Q: The target is the head-tail adaptor protein from Bacteroidales: MRAGLLREILVFEELQSVTSPSGAVKKEYAKVYTCKGYKKKLSPIRDANGINAMEEFTGNTLVFQMRYHPVINEKQRVLYQGYYYSISLLDRQISDNTYLVTLLKINT

The starting nanobody, numbered sequentially along its chain, is: EVQLVESGGGLVQPGGSLTLSCAASGSISDILRLAWYRQAPGKKRELVAGILKLGRKNYMDSVKGRFTISRDNAKNSVYLQMNSLRAEDTAVYYCTALIDRFDREESGEYWGQGTLVTVSS

In silico complex, binder last:
Amino acid sequence: MRAGLLREILVFEELQSVTSPSGAVKKEYAKVYTCKGYKKKLSPIRDANGINAMEEFTGNTLVFQMRYHPVINEKQRVLYQGYYYSISLLDRQISDNTYLVTLLKINT
Amino acid sequence: EVQLVESGGGLVQPGGSLTLSCAASGSISDILRLAWYRQAPGKKRELVAGILKLGRKNYMDSVKGRFTISRDNAKNSVYLQMNSLRAEDTAVYYCTALIDRFDREESGEYWGQGTLVTVSS
Repeated sequence: MRAGLLREILVFEELQSVTSPSGAVKKEYAKVYTCKGYKKKLSPIRDANGINAMEEFTGNTLVFQMRYHPVINEKQRVLYQGYYYSISLLDRQISDNTYLVTLLKINT
Repeated sequence: EVQLVESGGGLVQPGGSLTLSCAASGSISDILRLAWYRQAPGKKRELVAGILKLGRKNYMDSVKGRFTISRDNAKNSVYLQMNSLRAEDTAVYYCTALIDRFDREESGEYWGQGTLVTVSS
């Protein structure tokens, strides 16, 4: 994977438990990693029957290729261009040490 | 630039204790994670312990209850208290950090040069 293709900024955040001075536990997102990724083109809607009925998430689904890092996991959320996304698939490509990550928009 | 400087390694008897220290310096906006890795001769490098900015810790199974990671955010430092040391803990220990620099867009991973821990009778 060529580094020059990695143009999109992805900010990974993880929900962490913080104990207040009173002893109460609250949960708070905090940044764990910022990296560049390559936004993959999704295939256009296929003409095959049934495919269009299953494409209701296409506008809210993004796929990126990025370098592997062990801090990244599926429980994190991703900030991209002002919107938050959940990680629906984190697929490691061993041959070139990358992730292919599928994101679903949270605020839809 | 960013530099990580480790200290505290040495020779110790089985059952003994050591404290490793590591300080980060340079053009640092934020340290997102500090961690210790180790590598014994002929073995793959492995994550020993990590600590996130808000204090969440993780440990490899074989060191749980014996090792404690901590960080001092004001000093950009991480510590590894190693108790009840065993021969299998012999390795070069590396400090690592995920750091946001104020002159870069993405997080960088930085490594120290390593400090040797030898557990031997």

A: Every structure and effect on binding here is a computational prediction, not a measurement.

Q: With the start as the reference, does the E106D/E109A variant hold on to the target more tightly?

A: Seemingly not; its predicted grip loosens sharply. In the binder's CDR3, E106 rests against target C35 and K36 and hydrogen-bonds to K36's backbone, while E109 hydrogen-bonds to target H69. The variant has no reliable pose, and either edit could be responsible.

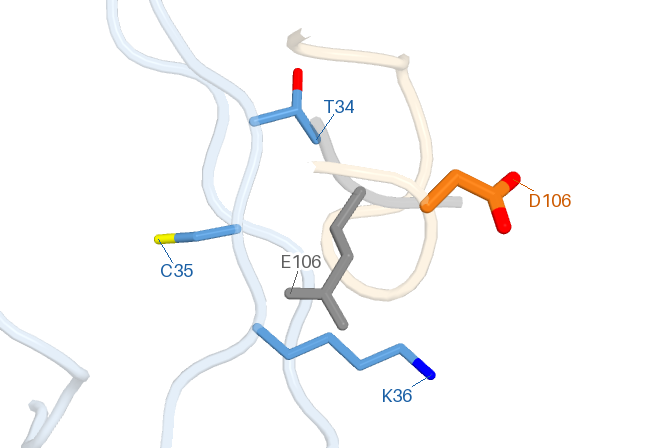
E106D on the reference pose near target T34, C35 and K36, with the old side chain gray, the new one orange and target residues blue. Each close-up shows one of several predicted models, with close polar atoms joined by dashes; a bond that most other predictions lack is treated as absent in the text.

Q: Should L32Y be considered a gain-of-binding variant?

A: No, it is predicted to lose binding heavily. L32 in CDR1 lies against target K31 and V32, and with tyrosine no convincing complex emerges. The larger ring may not fit there.

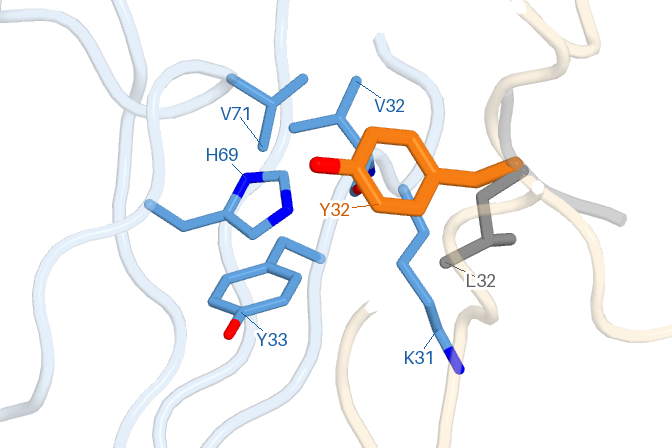
L32Y on the reference pose, with target K31, V32, Y33, H69 and V71.

Q: What's D100Q likely to do to binding?

A: Likely diminish it greatly. Binder D100 forms a salt bridge with target K31. Glutamine is longer and uncharged, and the binder's placement becomes uncertain, suggesting that the charge pair matters.

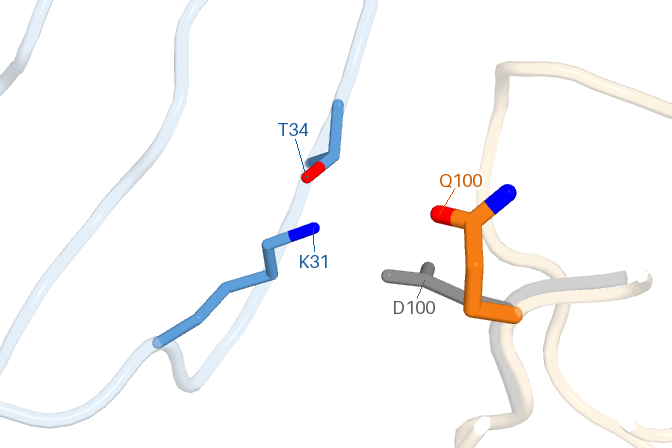
D100Q on the reference pose, with target K31 and T34.

Q: Does E106D alone improve binding, or is it a liability?

A: It's a severe predicted liability, leaving no trustworthy pose even with binder E109 intact. Aspartate keeps the charge but shortens the reach, perhaps holding its carboxylate awkwardly near the backbone of target C35 and K36.

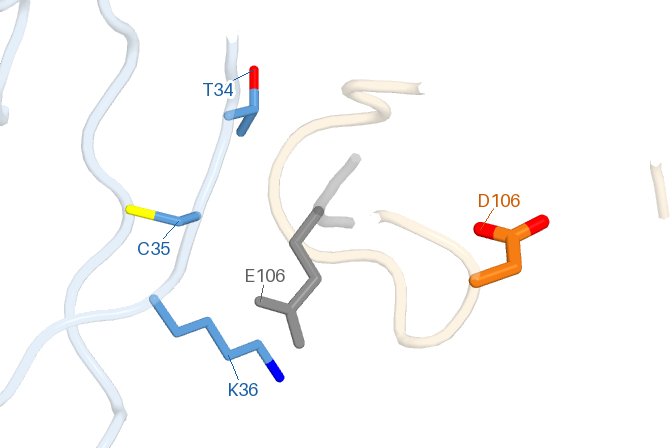
E106D on the reference pose, with target T34, C35 and K36.

Q: What is the expected effect of R33L on binding?

A: It is expected to diminish binding greatly. Binder R33 leans on target V71, whereas the leucine variant cannot be placed reliably. Leucine might seem a natural partner for valine, but it may lack the reach.

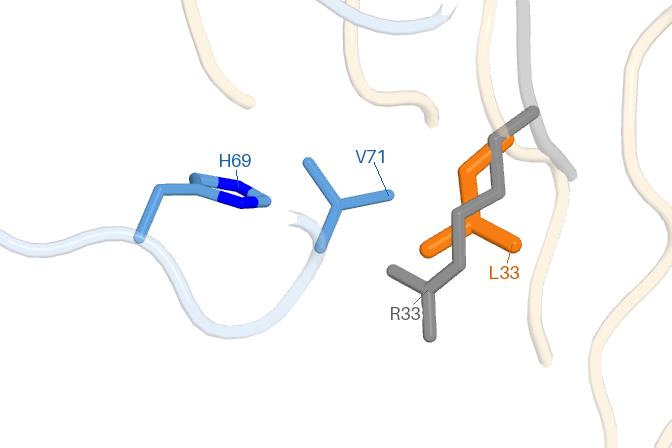
R33L on the reference pose, with target H69 and V71.

Q: Does the D30N/F102G variant outperform the reference at binding?

A: Yes, it is predicted to, and it becomes the reference. Neither position touches the target consistently, before or after. Elsewhere, binder D100 gains packing against target K31, while binder E105 loses its packing against target I9 and K36 and its salt bridge to the latter. These changes don't clearly explain the gain, and neither edit can be credited alone.

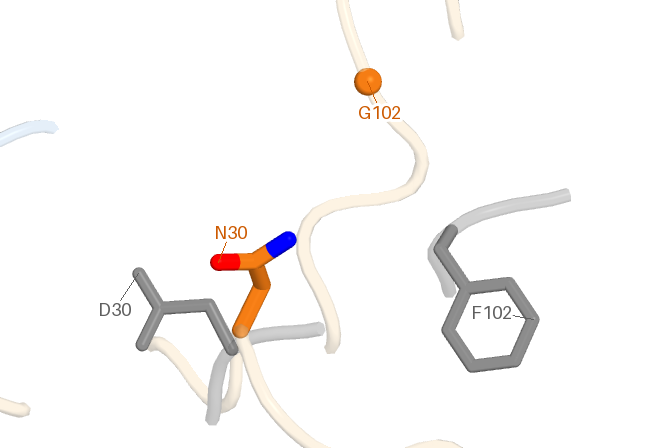
D30N and F102G, with the previous binder laid onto the new pose and no target residue near enough to draw.

Q: Does R56A/R104L hold the target more tightly?

A: Seemingly not; its modelled grip is far looser, with no dependable pose. R56 in CDR2 packs and forms a salt bridge with target E14, while binder R104 only grazes target I9. Losing the bridge is the likelier cause, though the pair cannot prove it.

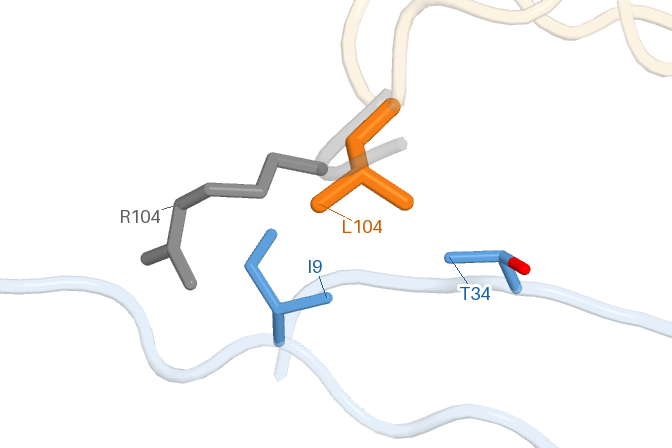
R104L on the reference pose, with target I9 and T34.

Q: Does E106A count as a gain-of-binding variant?

A: Yes, it gains predicted binding and is the new reference. Glutamate packs against target C35 and K36, whereas alanine only brushes them and T34. Given the aspartate result, albeit in an earlier background, this spot may prefer a small neutral group to a carboxylate.

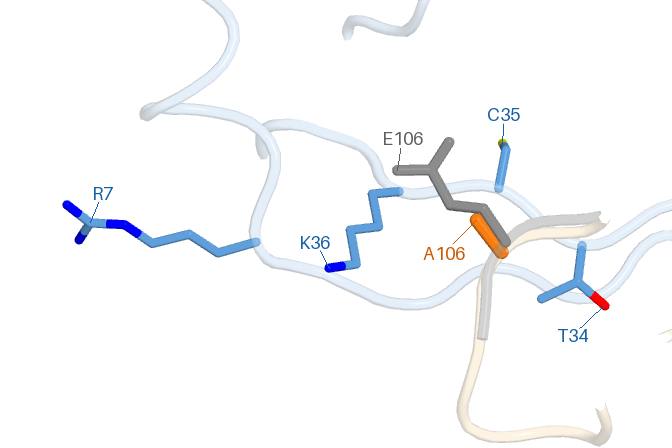
E106A, with target R7, T34, C35 and K36.

Q: What's D100Q/D103R likely to do to binding?

A: Likely diminish it drastically. In the reference, binder D100 and D103 both form salt bridges with target K31; the variant has no credible pose. Removing both acids and putting a positive charge near lysine is plausibly unfavorable, though D100Q alone is already very costly in the starting design.

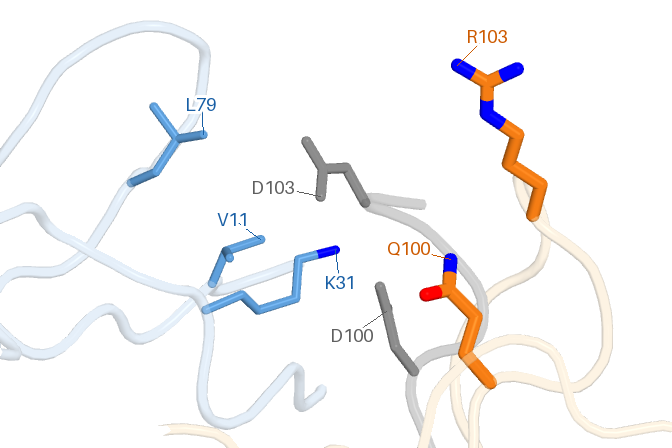
D100Q and D103R on the reference pose, with target V11, K31 and L79.

Q: Is D103G an improvement or a liability?

A: Neither; it's predicted to be about neutral, so the reference stays. Glycine gives up the salt bridge to target K31 and makes no lasting contact, while binder R33 picks up packing against target V71. This bridge seems dispensable with binder D100 present.

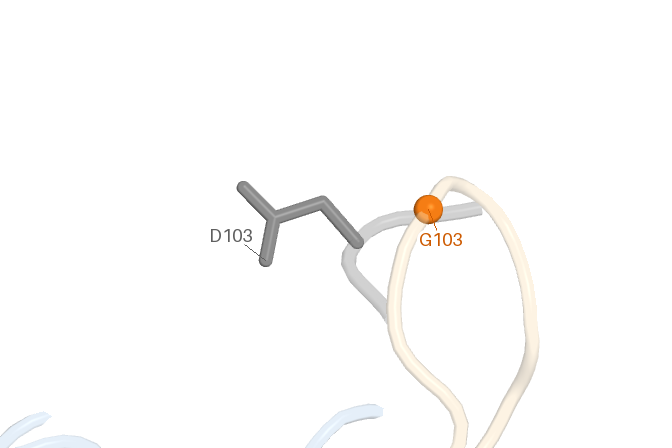
D103G, with the previous binder laid onto the new pose and no target residue near enough to draw.

Q: What effect is expected from R56H?

A: Much weaker binding is expected. Arginine pairs with target E14, and with histidine the docking is unresolved. Shorter and mostly uncharged, histidine probably cannot maintain the salt bridge, which also fits the R56A/R104L result.

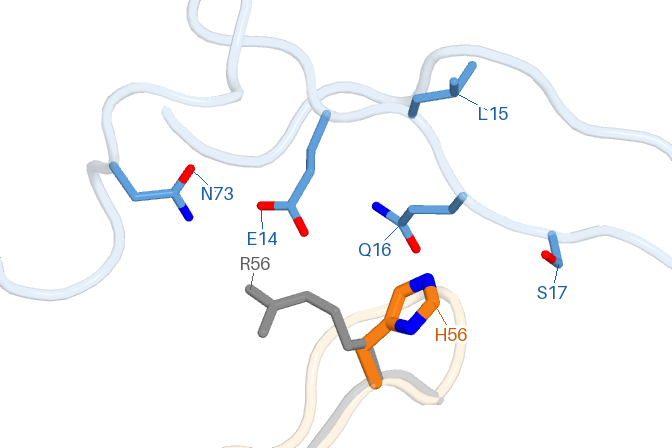
R56H on the reference pose, with target E14, L15, Q16, S17 and N73.

Q: Does D103W outperform the reference?

A: No, it is predicted to underperform badly. The acid that pairs with target K31 is gone, and no clear pose remains. Since glycine is tolerated here, tryptophan's bulk is a likelier culprit than the missing charge.

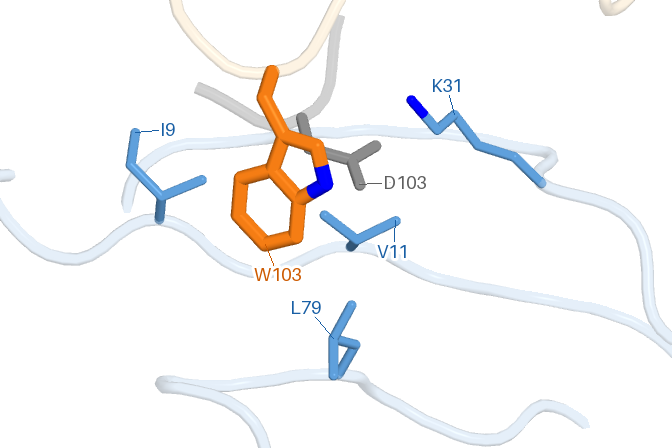
D103W on the reference pose, with target I9, V11, K31 and L79.

Q: Does D100Y tighten the binder's hold?

A: Seemingly not; its computed grip weakens greatly, and its position is uncertain. Aspartate offers target K31 both packing and an opposite charge. Like glutamine, tyrosine is larger and neutral, again suggesting that a compact acid belongs here.

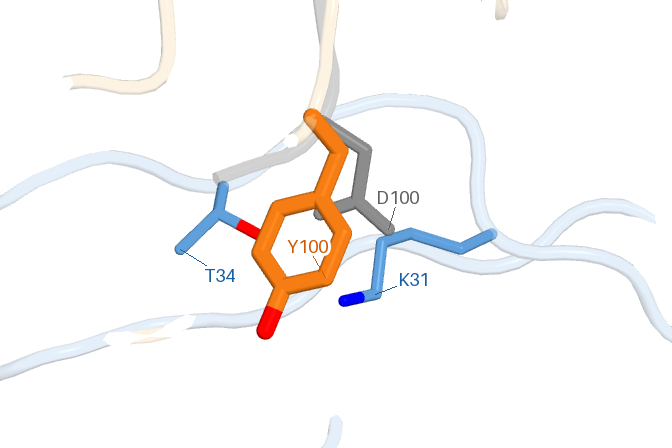
D100Y on the reference pose, with target K31 and T34.

Q: Should G108V be considered a gain-of-binding variant?

A: Yes, it is predicted to gain binding, and it becomes the reference. Neither residue keeps contact with the target, so contacts don't explain this. Valine restricts the backbone more than glycine and might steady CDR3 beside binder S107, which hydrogen-bonds to target T34.

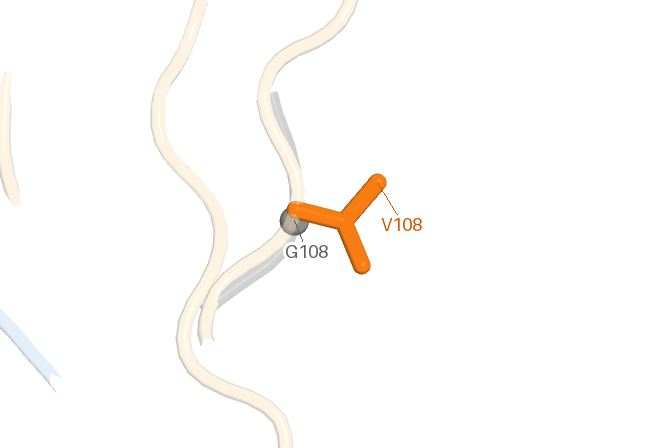
G108V, with no target residue near enough to draw.

Q: What's A106S likely to do to binding?

A: Likely next to nothing, so the reference keeps alanine. Both residues just skim target T34, C35 and K36, consistent with a small neutral side chain being enough.

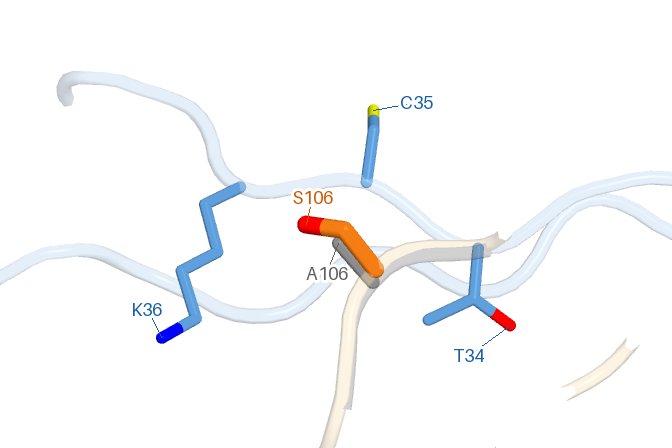
A106S, with target T34, C35 and K36.

Q: Does L54N help binding or hurt it?

A: It's a major predicted liability. Binder L54 sits against target Q16, but asparagine finds no stable partner. The pose shifts, and target K31 loses both its packing with binder L32 and its salt bridge with binder D103. A nonpolar surface here may help seat the whole nanobody.

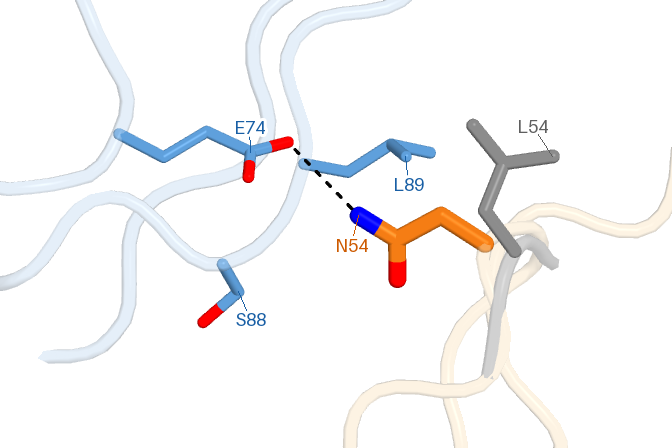
L54N, with the previous binder laid onto the new pose, near target E74, S88 and L89.

Q: What is the expected effect of R33F/L54W?

A: Essentially no effect on binding is expected, and the reference stands. Binder F33 keeps arginine's contact with target V71 and adds H69. Binder W54 keeps leucine's packing against target Q16, adds a backbone hydrogen bond to it, and reaches V18 and T19. Binder D103 also meets target V11. The rings seem to fit together, but extra contacts need not mean a better design.

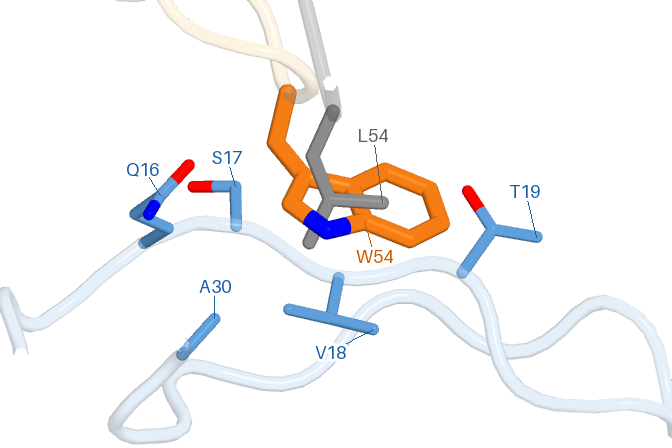
L54W, with target Q16, S17, V18, T19 and A30.

Q: Does L52S/L54N outperform the reference?

A: No, its predicted binding falls far short. Binder L52 nestles against target Q16 and V32, and binder L54 against Q16; the polar pair yields no settled pose. Lost nonpolar packing is a plausible cause, but L54N is damaging alone, so serine's share is unknown.

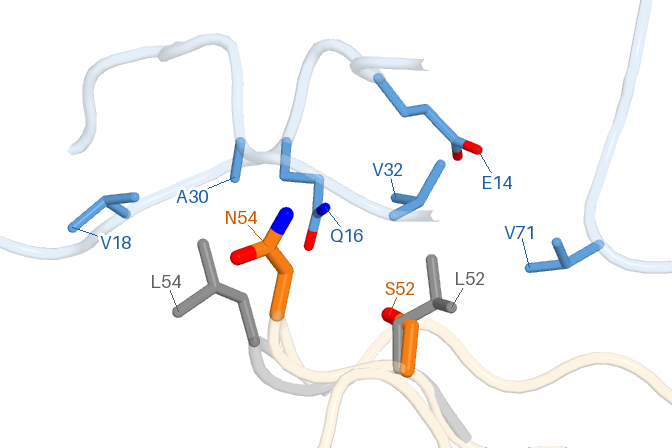
L52S and L54N on the reference pose, with target E14, Q16, V18, A30, V32 and V71.

Q: Does L54D/S107G hold on more tightly?

A: Seemingly not; its predicted grip is much looser, and it docks differently. In the reference, binder S107 lies against target Y33 and hydrogen-bonds to T34's backbone, including through its own backbone. Glycine instead only grazes target E13 and Y84, while binder D54 loses leucine's contact with target Q16 and finds no steady substitute. Either the added charge or a more flexible CDR3 could contribute.

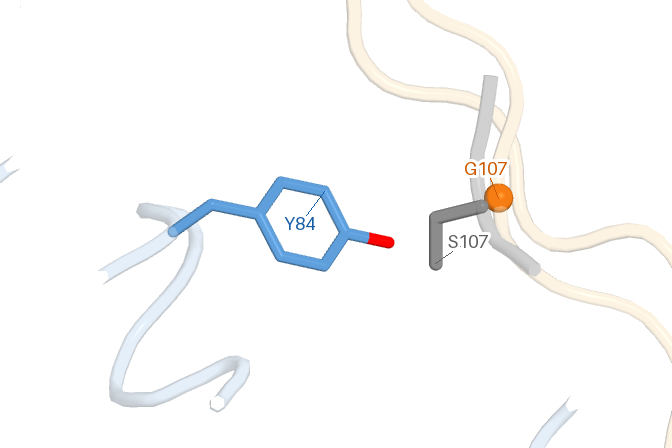
S107G, with the previous binder laid onto the new pose, near target Y84.

Q: Which design is best overall?

A: The one carrying D30N, F102G, E106A and G108V, which has a confidently modelled interface and far better predicted binding than the start: EVQLVESGGGLVQPGGSLTLSCAASGSISNILRLAWYRQAPGKKRELVAGILKLGRKNYMDSVKGRFTISRDNAKNSVYLQMNSLRAEDTAVYYCTALIDRGDREASVEYWGQGTLVTVSS

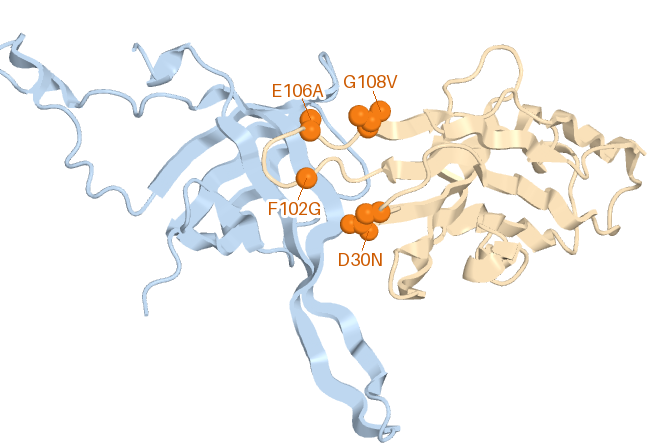
The final complex, with the target pale blue, the binder pale orange and side chains that differ from the start as orange spheres.

Q: What does this target want from a binder?

A: The predictions favor matched charges, with binder D100 facing target K31 and binder R56 facing target E14. They also favor nonpolar packing from binder L32, L52 and L54 across target K31, V32 and Q16, and binder R33 against target V71. Aromatic rings at binder positions 33 and 54 are tolerated together.

The modelled interface also joins binder S107 to target Y33 and T34, binder L98 to target Y33 and H69, binder E109 to target H69, and framework L47 to target P70, though no variant isolates these. Within CDR3, the predictions favor a small neutral residue at 106 and valine at 108, along with G102 paired with N30 in CDR1. They disfavor replacing binder D100 or R56 with neutral residues, and advise against tyrosine at 32, leucine at 33, small polar groups at 54, tryptophan at 103 and aspartate at 106.